# Fitting a helical minibinder to a DUF1835 protein

A phenylalanine near the end of a target helix marks this site, with leucines and charged side chains lining the turns before it. The target is a DUF1835 domain-containing protein from Burkholderiaceae, and the binder has 78 residues.

Target: MTTIHITCGEPVAAALGAALRDADRAGRVIALHDDLTVGPLRHADESAGDRVAFWQRAGGTPEAVLRGEAAMFDALEESDEPVVIWHTPDAADQLALRRVCYRLRNVPQRLNEVRLCADDVPAAPAAAVSRIAARLPDAAPISVLRITRLALEWQEARFANGETRRWRDNTFTSGTFADLDALIVEAADAARGEWLSPAQIGAALPRAGAGFTVREPVVLWRLRELAANGGLRLRDDLHAAHAPGASAGRTAPAGGARTPHLSLPR

Starting binder: MKKDEKKRAFREIQELARELLEEQDALELQFRNDNDADEFIIERFRALKKFARKLEERFADKIDDSDDDDKRKLAPYI

Co-folded model of the target and the binder:
């Protein structure tokens, strides 16, 4: 019998694949790539169309990957194999968990999970293989009531259909890109004219209260949009700084004029 | 008499979970394409979610205490 292992992103998938090979164990590993913390969810389980349109606008996950993931979920429903979903406390992982529980809600006997903590996914690949291998025995069935609650939470997020969704106190709350933009402008204002890299901005957003990991494609997309509207200055190397005359509030303008106010300091 | 009590609780849990899934599916079908009902349907999913969480909490002791029979083992995968 071949177990299907579902991971959120490539690092856990790579470590798990190596751990299964080292243990000479059967299994397929499927990495999910769609970052569900951002973009429309309402129709995500019916087609990839809205997710494709979103990522084409934001400049992230390729269409082929998104359509392949939609086909994977359809194939998952048609198979009979046991499923193990591997998840960390990260908001994107928790959304993926809920989606899998929703899609398989009528075959709850297939659903199993491994709850990972941050220490289980170290940056060094060999350490990650060792930690993930040690967690293989912890795979356990998901109870029918937990599956039902998680599926309901997925449907709540789908029908809310927010621009973002943040994870706080074991619940999702919808948010907007305007809220995220306000946090980015606040980080630039706090730097008082210093240029910040996209990585520095991304690292500042959880501490500023974004409520989810904002991944680099979304950071870069919002920086370009803010620069086009005069909300910050953007260098050719994509470092960002405070724009003169842009009042830093938590409410940056959403959308608007496409005339960037760019400057090229050092 | 705890084993009989646990079996009855587990059957209650399975029945309630099935009823919640049926309500969930009925709501989705009824409002899948009805944009005018968005706030109403979100409130209904929220209410069902809160009820499911209460059931999960109420039955946590019984599920945790009983449960090798009620959970499939993944022995071939361990």
């Amino acid at each position: 019998m071949t177990t299907i292992h579902i991971t959120c992103g490539e690092p856990v998938a790579a470590a798990l694949g190596a751990a299964l090979r080292d243990a000479d164990r059967a299994g397929r590993v499927i990495a999910l790539h769609d970052d569900l913390t951002v973009g429309p969810l309402r129709h995500a389980d019916e087609s990839a169309g809205d997710r494709v349109a979103f990522w084409q606008r934001a400049g992230g996950t390729p269409e082929a990957v998104l359509r392949g993931e939609a086909a994977m979920f359809d194939a998952l429903e048609e198979s009979d194999e046991p499923v193990v979903i591997w998840h960390t406390p990260d908001a994107a992982d928790q959304l993926a968990l809920r989606r899998v529980c929703y899609r398989l809600r009528n075959v709850p006997q297939r659903l199993n999970e491994v709850r990972l903590c941050a220490d289980d996914v170290p940056a060094a690949p060999a350490a990650a293989v060792s930690r993930i291998a040690a967690r293989l025995p912890d795979a356990a069935p998901i109870s029918v009531l937990r599956i039902t609650r998680l599926a309901l939470e997925w449907q709540e997020a789908r029908f809310a259909n927010g621009e973002t969704r943040r994870w706080r106190d074991n619940t999702f709350t919808s948010g907007t890109f305007a809220d995220l933009d306000a946090l980015i402008v606040e980080a630039a204002d706090a730097a008082r004219g210093e240029w910040l890299s996209p990585a520095q901005i991304g690292a500042a957003l959880p501490r500023a209260g974004a409520g989810f990991t904002v991944r680099e494609p979304v950071v870069l997309w919002r920086l370009r949009e803010l620069a086009a509207n005069g909300g910050l200055r953007l260098r050719d190397d994509l470092h960002a700084a405070h724009a003169p005359g842009a009042s830093a509030g938590r409410t940056a303008p959403a959308g608007g004029a496409r005339t960037p106010h760019l400057s090229l300091p050092r | 008499m705890k084993k009989d009590e646990k079996k009855r609780a587990f059957r209650e849990i399975q029945e309630l979970a099935r009823e919640l899934l049926e309500e969930q599916d009925a709501l989705e079908l009824q409002f899948r394409n009805d944009n005018d009902a968005d706030e109403f349907i979100i409130e209904r999913f929220r209410a069902l979610k809160k009820f499911a969480r209460k059931l999960e909490e109420r039955f946590a002791d019984k599920i945790d205490d009983s449960d090798d029979d009620d959970k499939r083992k993944l022995a071939p995968y361990i």

All structures and binding effects here are computed, not measured. Each mutant is compared with the template, meaning the best design so far.

## Helix 2 opposite target R149

R53D scores far below the template. Binder R53 packs against target R149, despite their like charges, and forms a salt bridge with target E153. The mutant has no reliable pose, but a short acid probably loses the packing and repels E153.

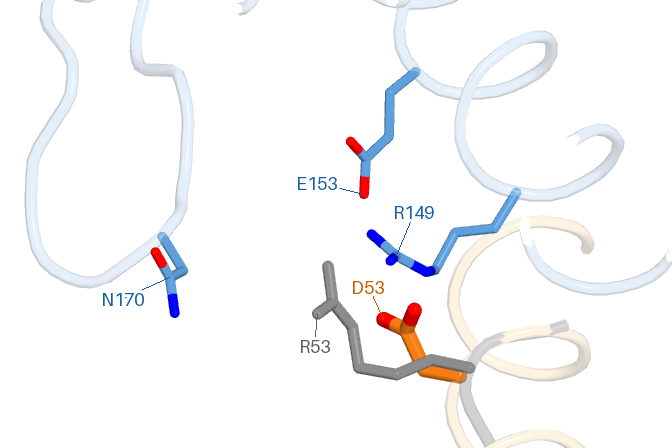
R53D near target R149, E153 and N170, with the old side chain gray, the new one orange and target residues blue. Here and below, any dashes link polar atoms that lie close in one sampled model; the text goes by what most predictions agree on, which may be fewer bonds.

With A52D, the modelled interaction gets weaker. The original alanine rests against target R149, and the aspartate mutant cannot be placed with confidence. Even beside an arginine, a carboxylate may be too bulky or too costly to desolvate.

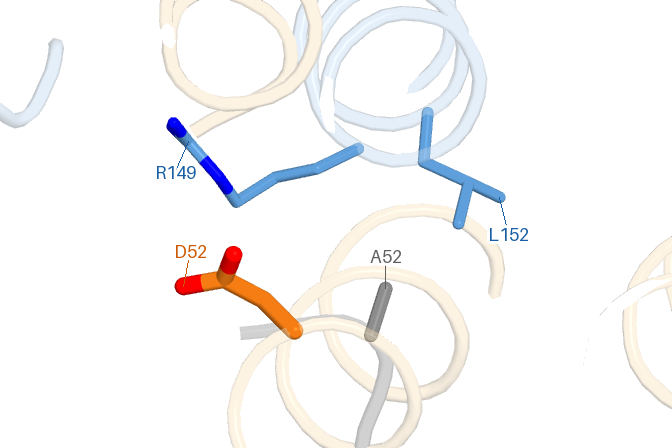
A52D overlaid on the earlier pose, beside target R149 and L152.

Predicted affinity decreases sharply for E56R. Binder E56 pairs with target R149 and lies against L145 and R146. No dependable pose emerges, plausibly because the mutation replaces a salt bridge with a positive charge beside two arginines.

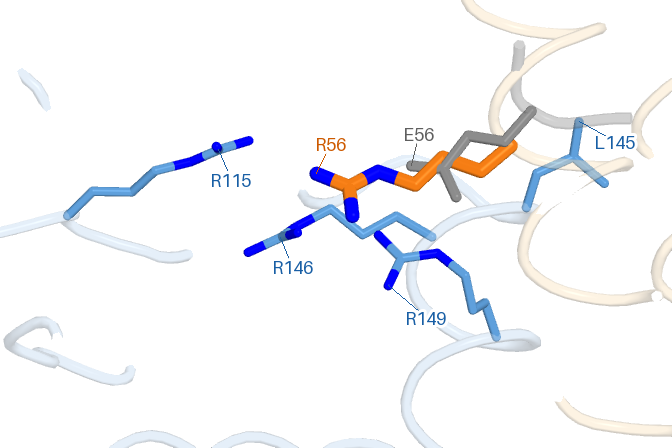
E56R overlaid on the earlier pose, with target L145, R146 and R149.

## The middle of the target helix and its far end

Q24F makes the modelled interaction much weaker. Binder Q24 fits against target A151, L152 and Q155, hydrogen bonding to the last. The mutant's placement is uncertain, but a ring cannot make glutamine's side-chain hydrogen bonds and may crowd the spot.

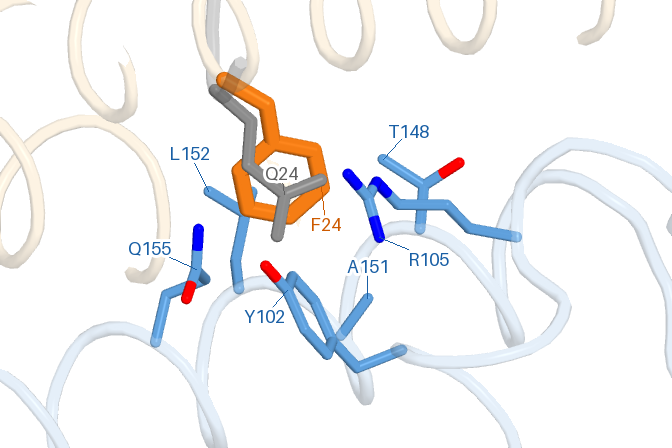
Q24F among target Y102, A151, L152 and Q155.

K49A scores above the template and replaces it. The lysine lies along target E153 and E156, forming a salt bridge with E156, whereas alanine only grazes R149, L152 and E153. Binder E56 gains packing on R149, and binder L74 leaves target A139. Perhaps removing a long side chain lets the helix settle, which would outweigh an exposed ion pair.

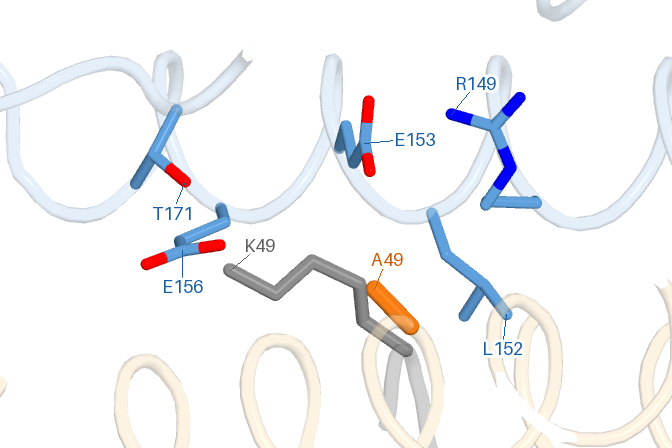
K49A with target R149, L152, E153 and E156.

For I42M, predicted affinity decreases steeply. Methionine keeps the isoleucine's contacts with target F159 and A160 but not L262. The pose shifts, and binder N35 loses its hydrogen bond to target R42. The stiffer, branched side chain may hold this end in register better.

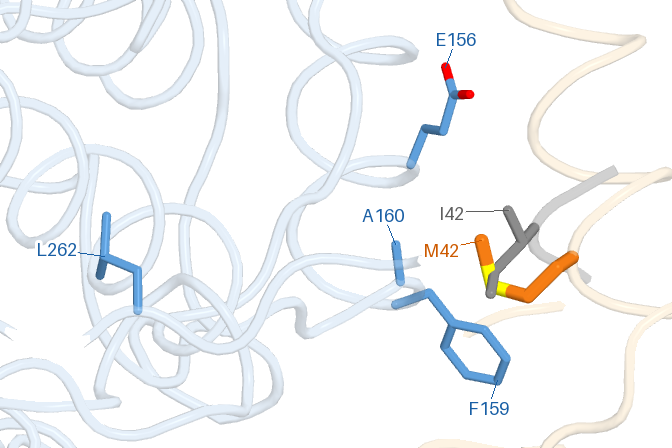
I42M beside target F159, A160 and L262.

## The binder's C-terminus

I78L leaves predicted affinity essentially unchanged, so the template stays. In that template, I78 touches target S143 and hydrogen bonds to it through the backbone, while leucine only brushes target P82. This suggests that the tail is loosely anchored.

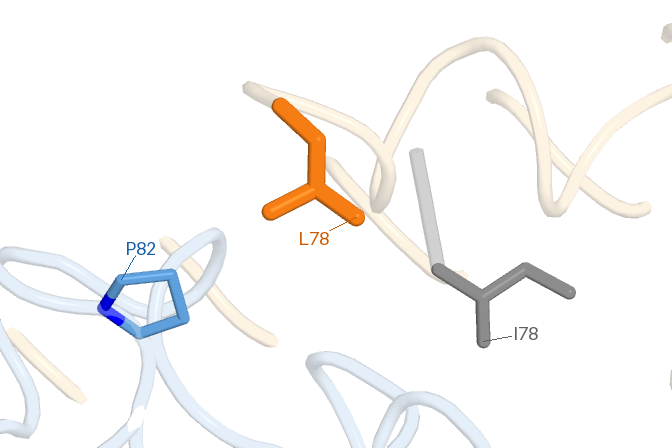
I78L near target P82, with the old binder overlaid on the new pose.

The modelled interaction gets stronger with I78F, which joins K49A in the template. Phenylalanine gives up the S143 contacts and finds no consistent partner on the target, so the contacts do not explain the gain.

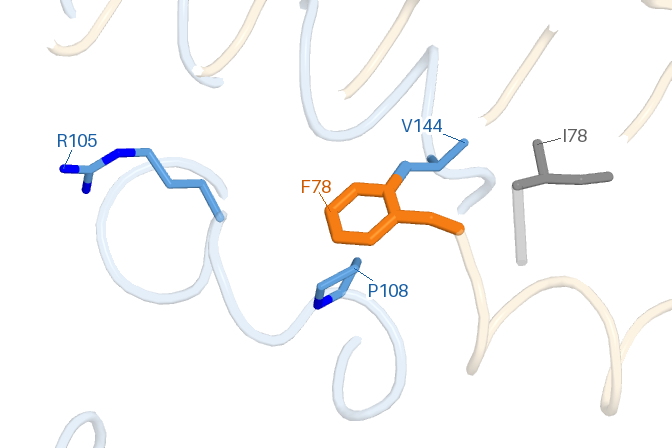
I78F near target R105, P108 and V144, with the old binder overlaid on the new pose.

## Along the face of helix 2

E56Q scores below the template. Glutamine still packs on target L145, R146 and R149, but the salt bridge to R149 becomes a hydrogen bond and the pose moves. Together with E56R, this points to the negative charge itself being useful.

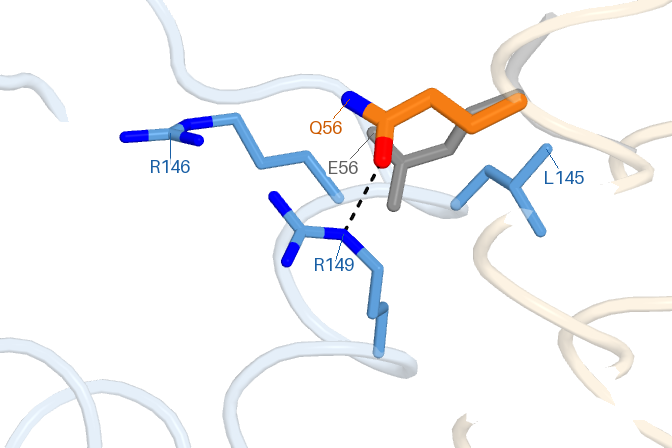
E56Q against target L145, R146 and R149.

Predicted affinity increases with F45A, and it is carried forward. The phenylalanine spans target L152, Q155, E156 and F159, while alanine touches only the last two. Helix 1 picks up packing, with binder L20, L21 and Q24 meeting target L152, T148 and Y102, respectively. Binder E28 also escapes the like charge of target E46, though binder R32 loses its packing there. The ring may have been propping helix 1 away from the surface.

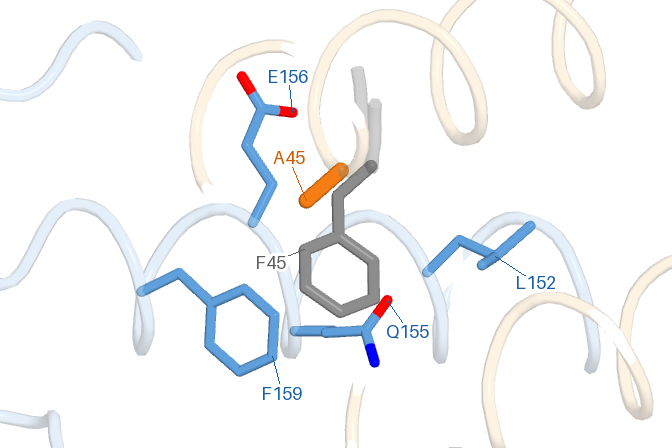
F45A facing target L152, Q155, E156 and F159.

## The face of helix 1

E28F falls far below the template in score. Binder E28 hydrogen bonds to target Y102 and Q155, forms a salt bridge with R158 and packs on F159. The ring touches target R42, R158 and F159 but makes none of those polar bonds, and binder Q24 loses packing on Y102 and A151. Extra hydrophobic surface seems a poor substitute for this network.

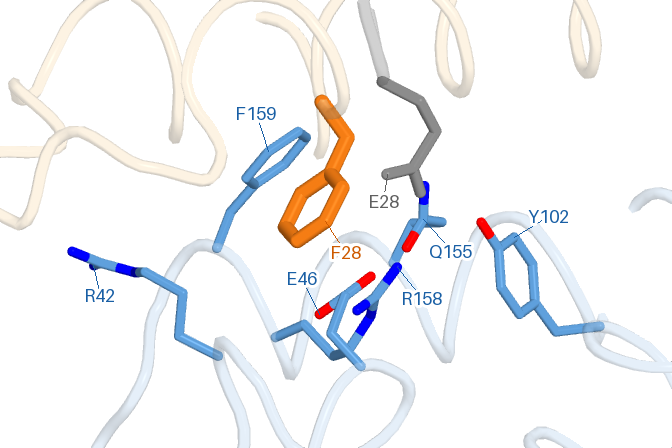
E28F surrounded by target R42, Y102, Q155, R158 and F159.

L21F weakens the modelled interaction. Leucine contacts both target R105 and T148, but phenylalanine keeps only R105. The pose shifts, and although binder L74 reaches target V144, binder A17 leaves it. Binder Q24 gains a hydrogen bond to Q155 but loses one to the A151 backbone. The larger side chain probably unseats the helix.

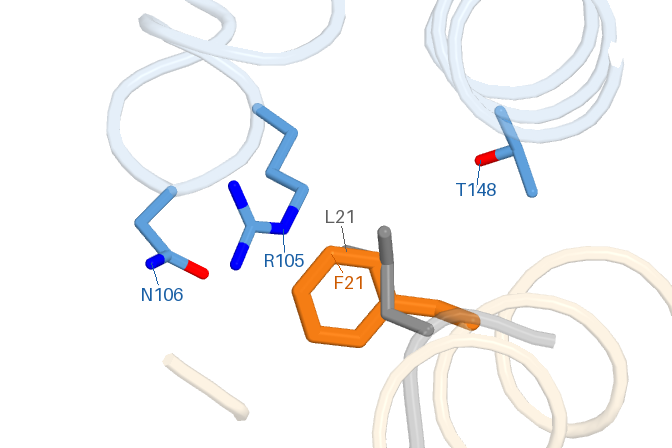
L21F beside target R105, N106 and T148.

With Q24S, predicted affinity decreases. In the current template, Q24 packs on target Y102, A151, L152 and Q155 and hydrogen bonds to the A151 backbone. Serine manages only a hydrogen bond to Q155, and binder E28 loses its bond to Y102. Read alongside Q24F, this suggests the position needs both reach and a polar tip.

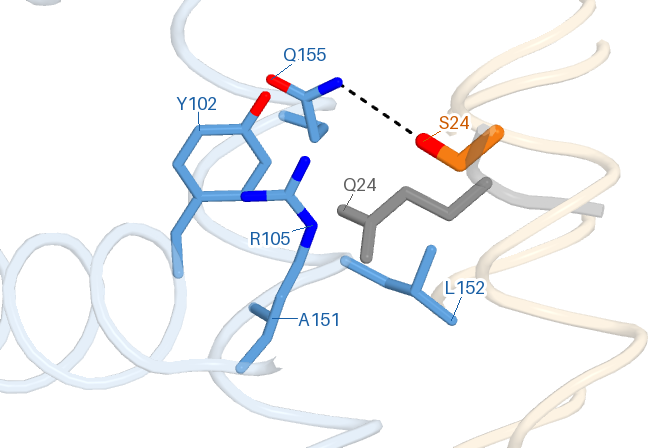
Q24S with target Y102, A151, L152 and Q155.

L20F scores far below the template. The leucine nestles against target T148 and L152, and the mutant yields no trustworthy pose. A rigid ring may simply not fit there.

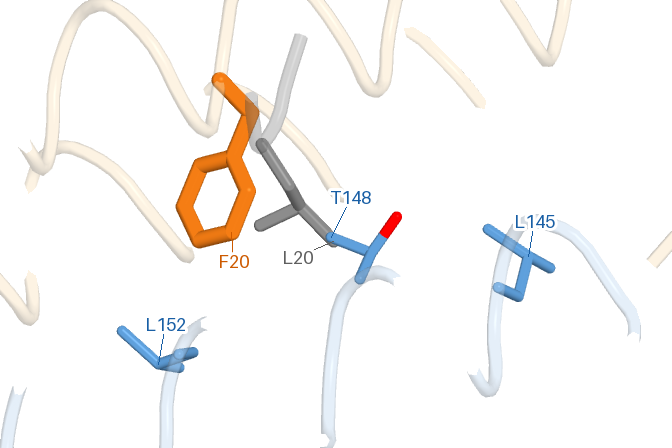
L20F near target L145, T148 and L152.

## The whole interface

The best design combines K49A, I78F and F45A, and scores far above the start, with a confidently predicted interface. In this model, binder F78 does settle against target H5, R25, L136 and A139, though the tail's changing contacts make that placement tentative.

Final binder: MKKDEKKRAFREIQELARELLEEQDALELQFRNDNDADEFIIERARALAKFARKLEERFADKIDDSDDDDKRKLAPYF

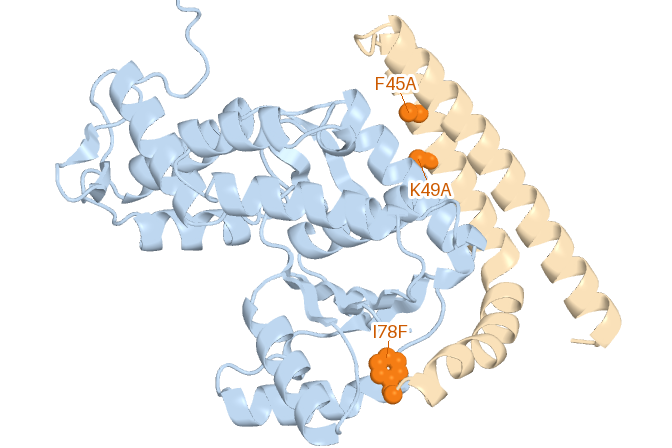
The final complex, with the target pale blue, the binder pale orange and the mutated side chains as orange spheres.

The predictions favor a binder that lies close along the target helix from L145 to F159. On binder helix 1, that means leucines at 20 and 21 against target T148, L152 and R105, a glutamine at 24 reaching A151 and Q155, and a glutamate at 28 linking Y102, Q155 and R158. Phenylalanine is disfavored at each of these positions.

On helix 2, they favor isoleucine over methionine at 42 beside target F159, and small alanines at 45, 49 and 52. Binder R53 should pair with target E153, and binder E56 with target R149. Phenylalanine is preferred at 78, for unclear reasons. The changes to avoid are reversing the charge at 53 or 56, neutralizing 56, putting an acid at 52, shortening 24, and restoring the bulky residues at 45 and 49.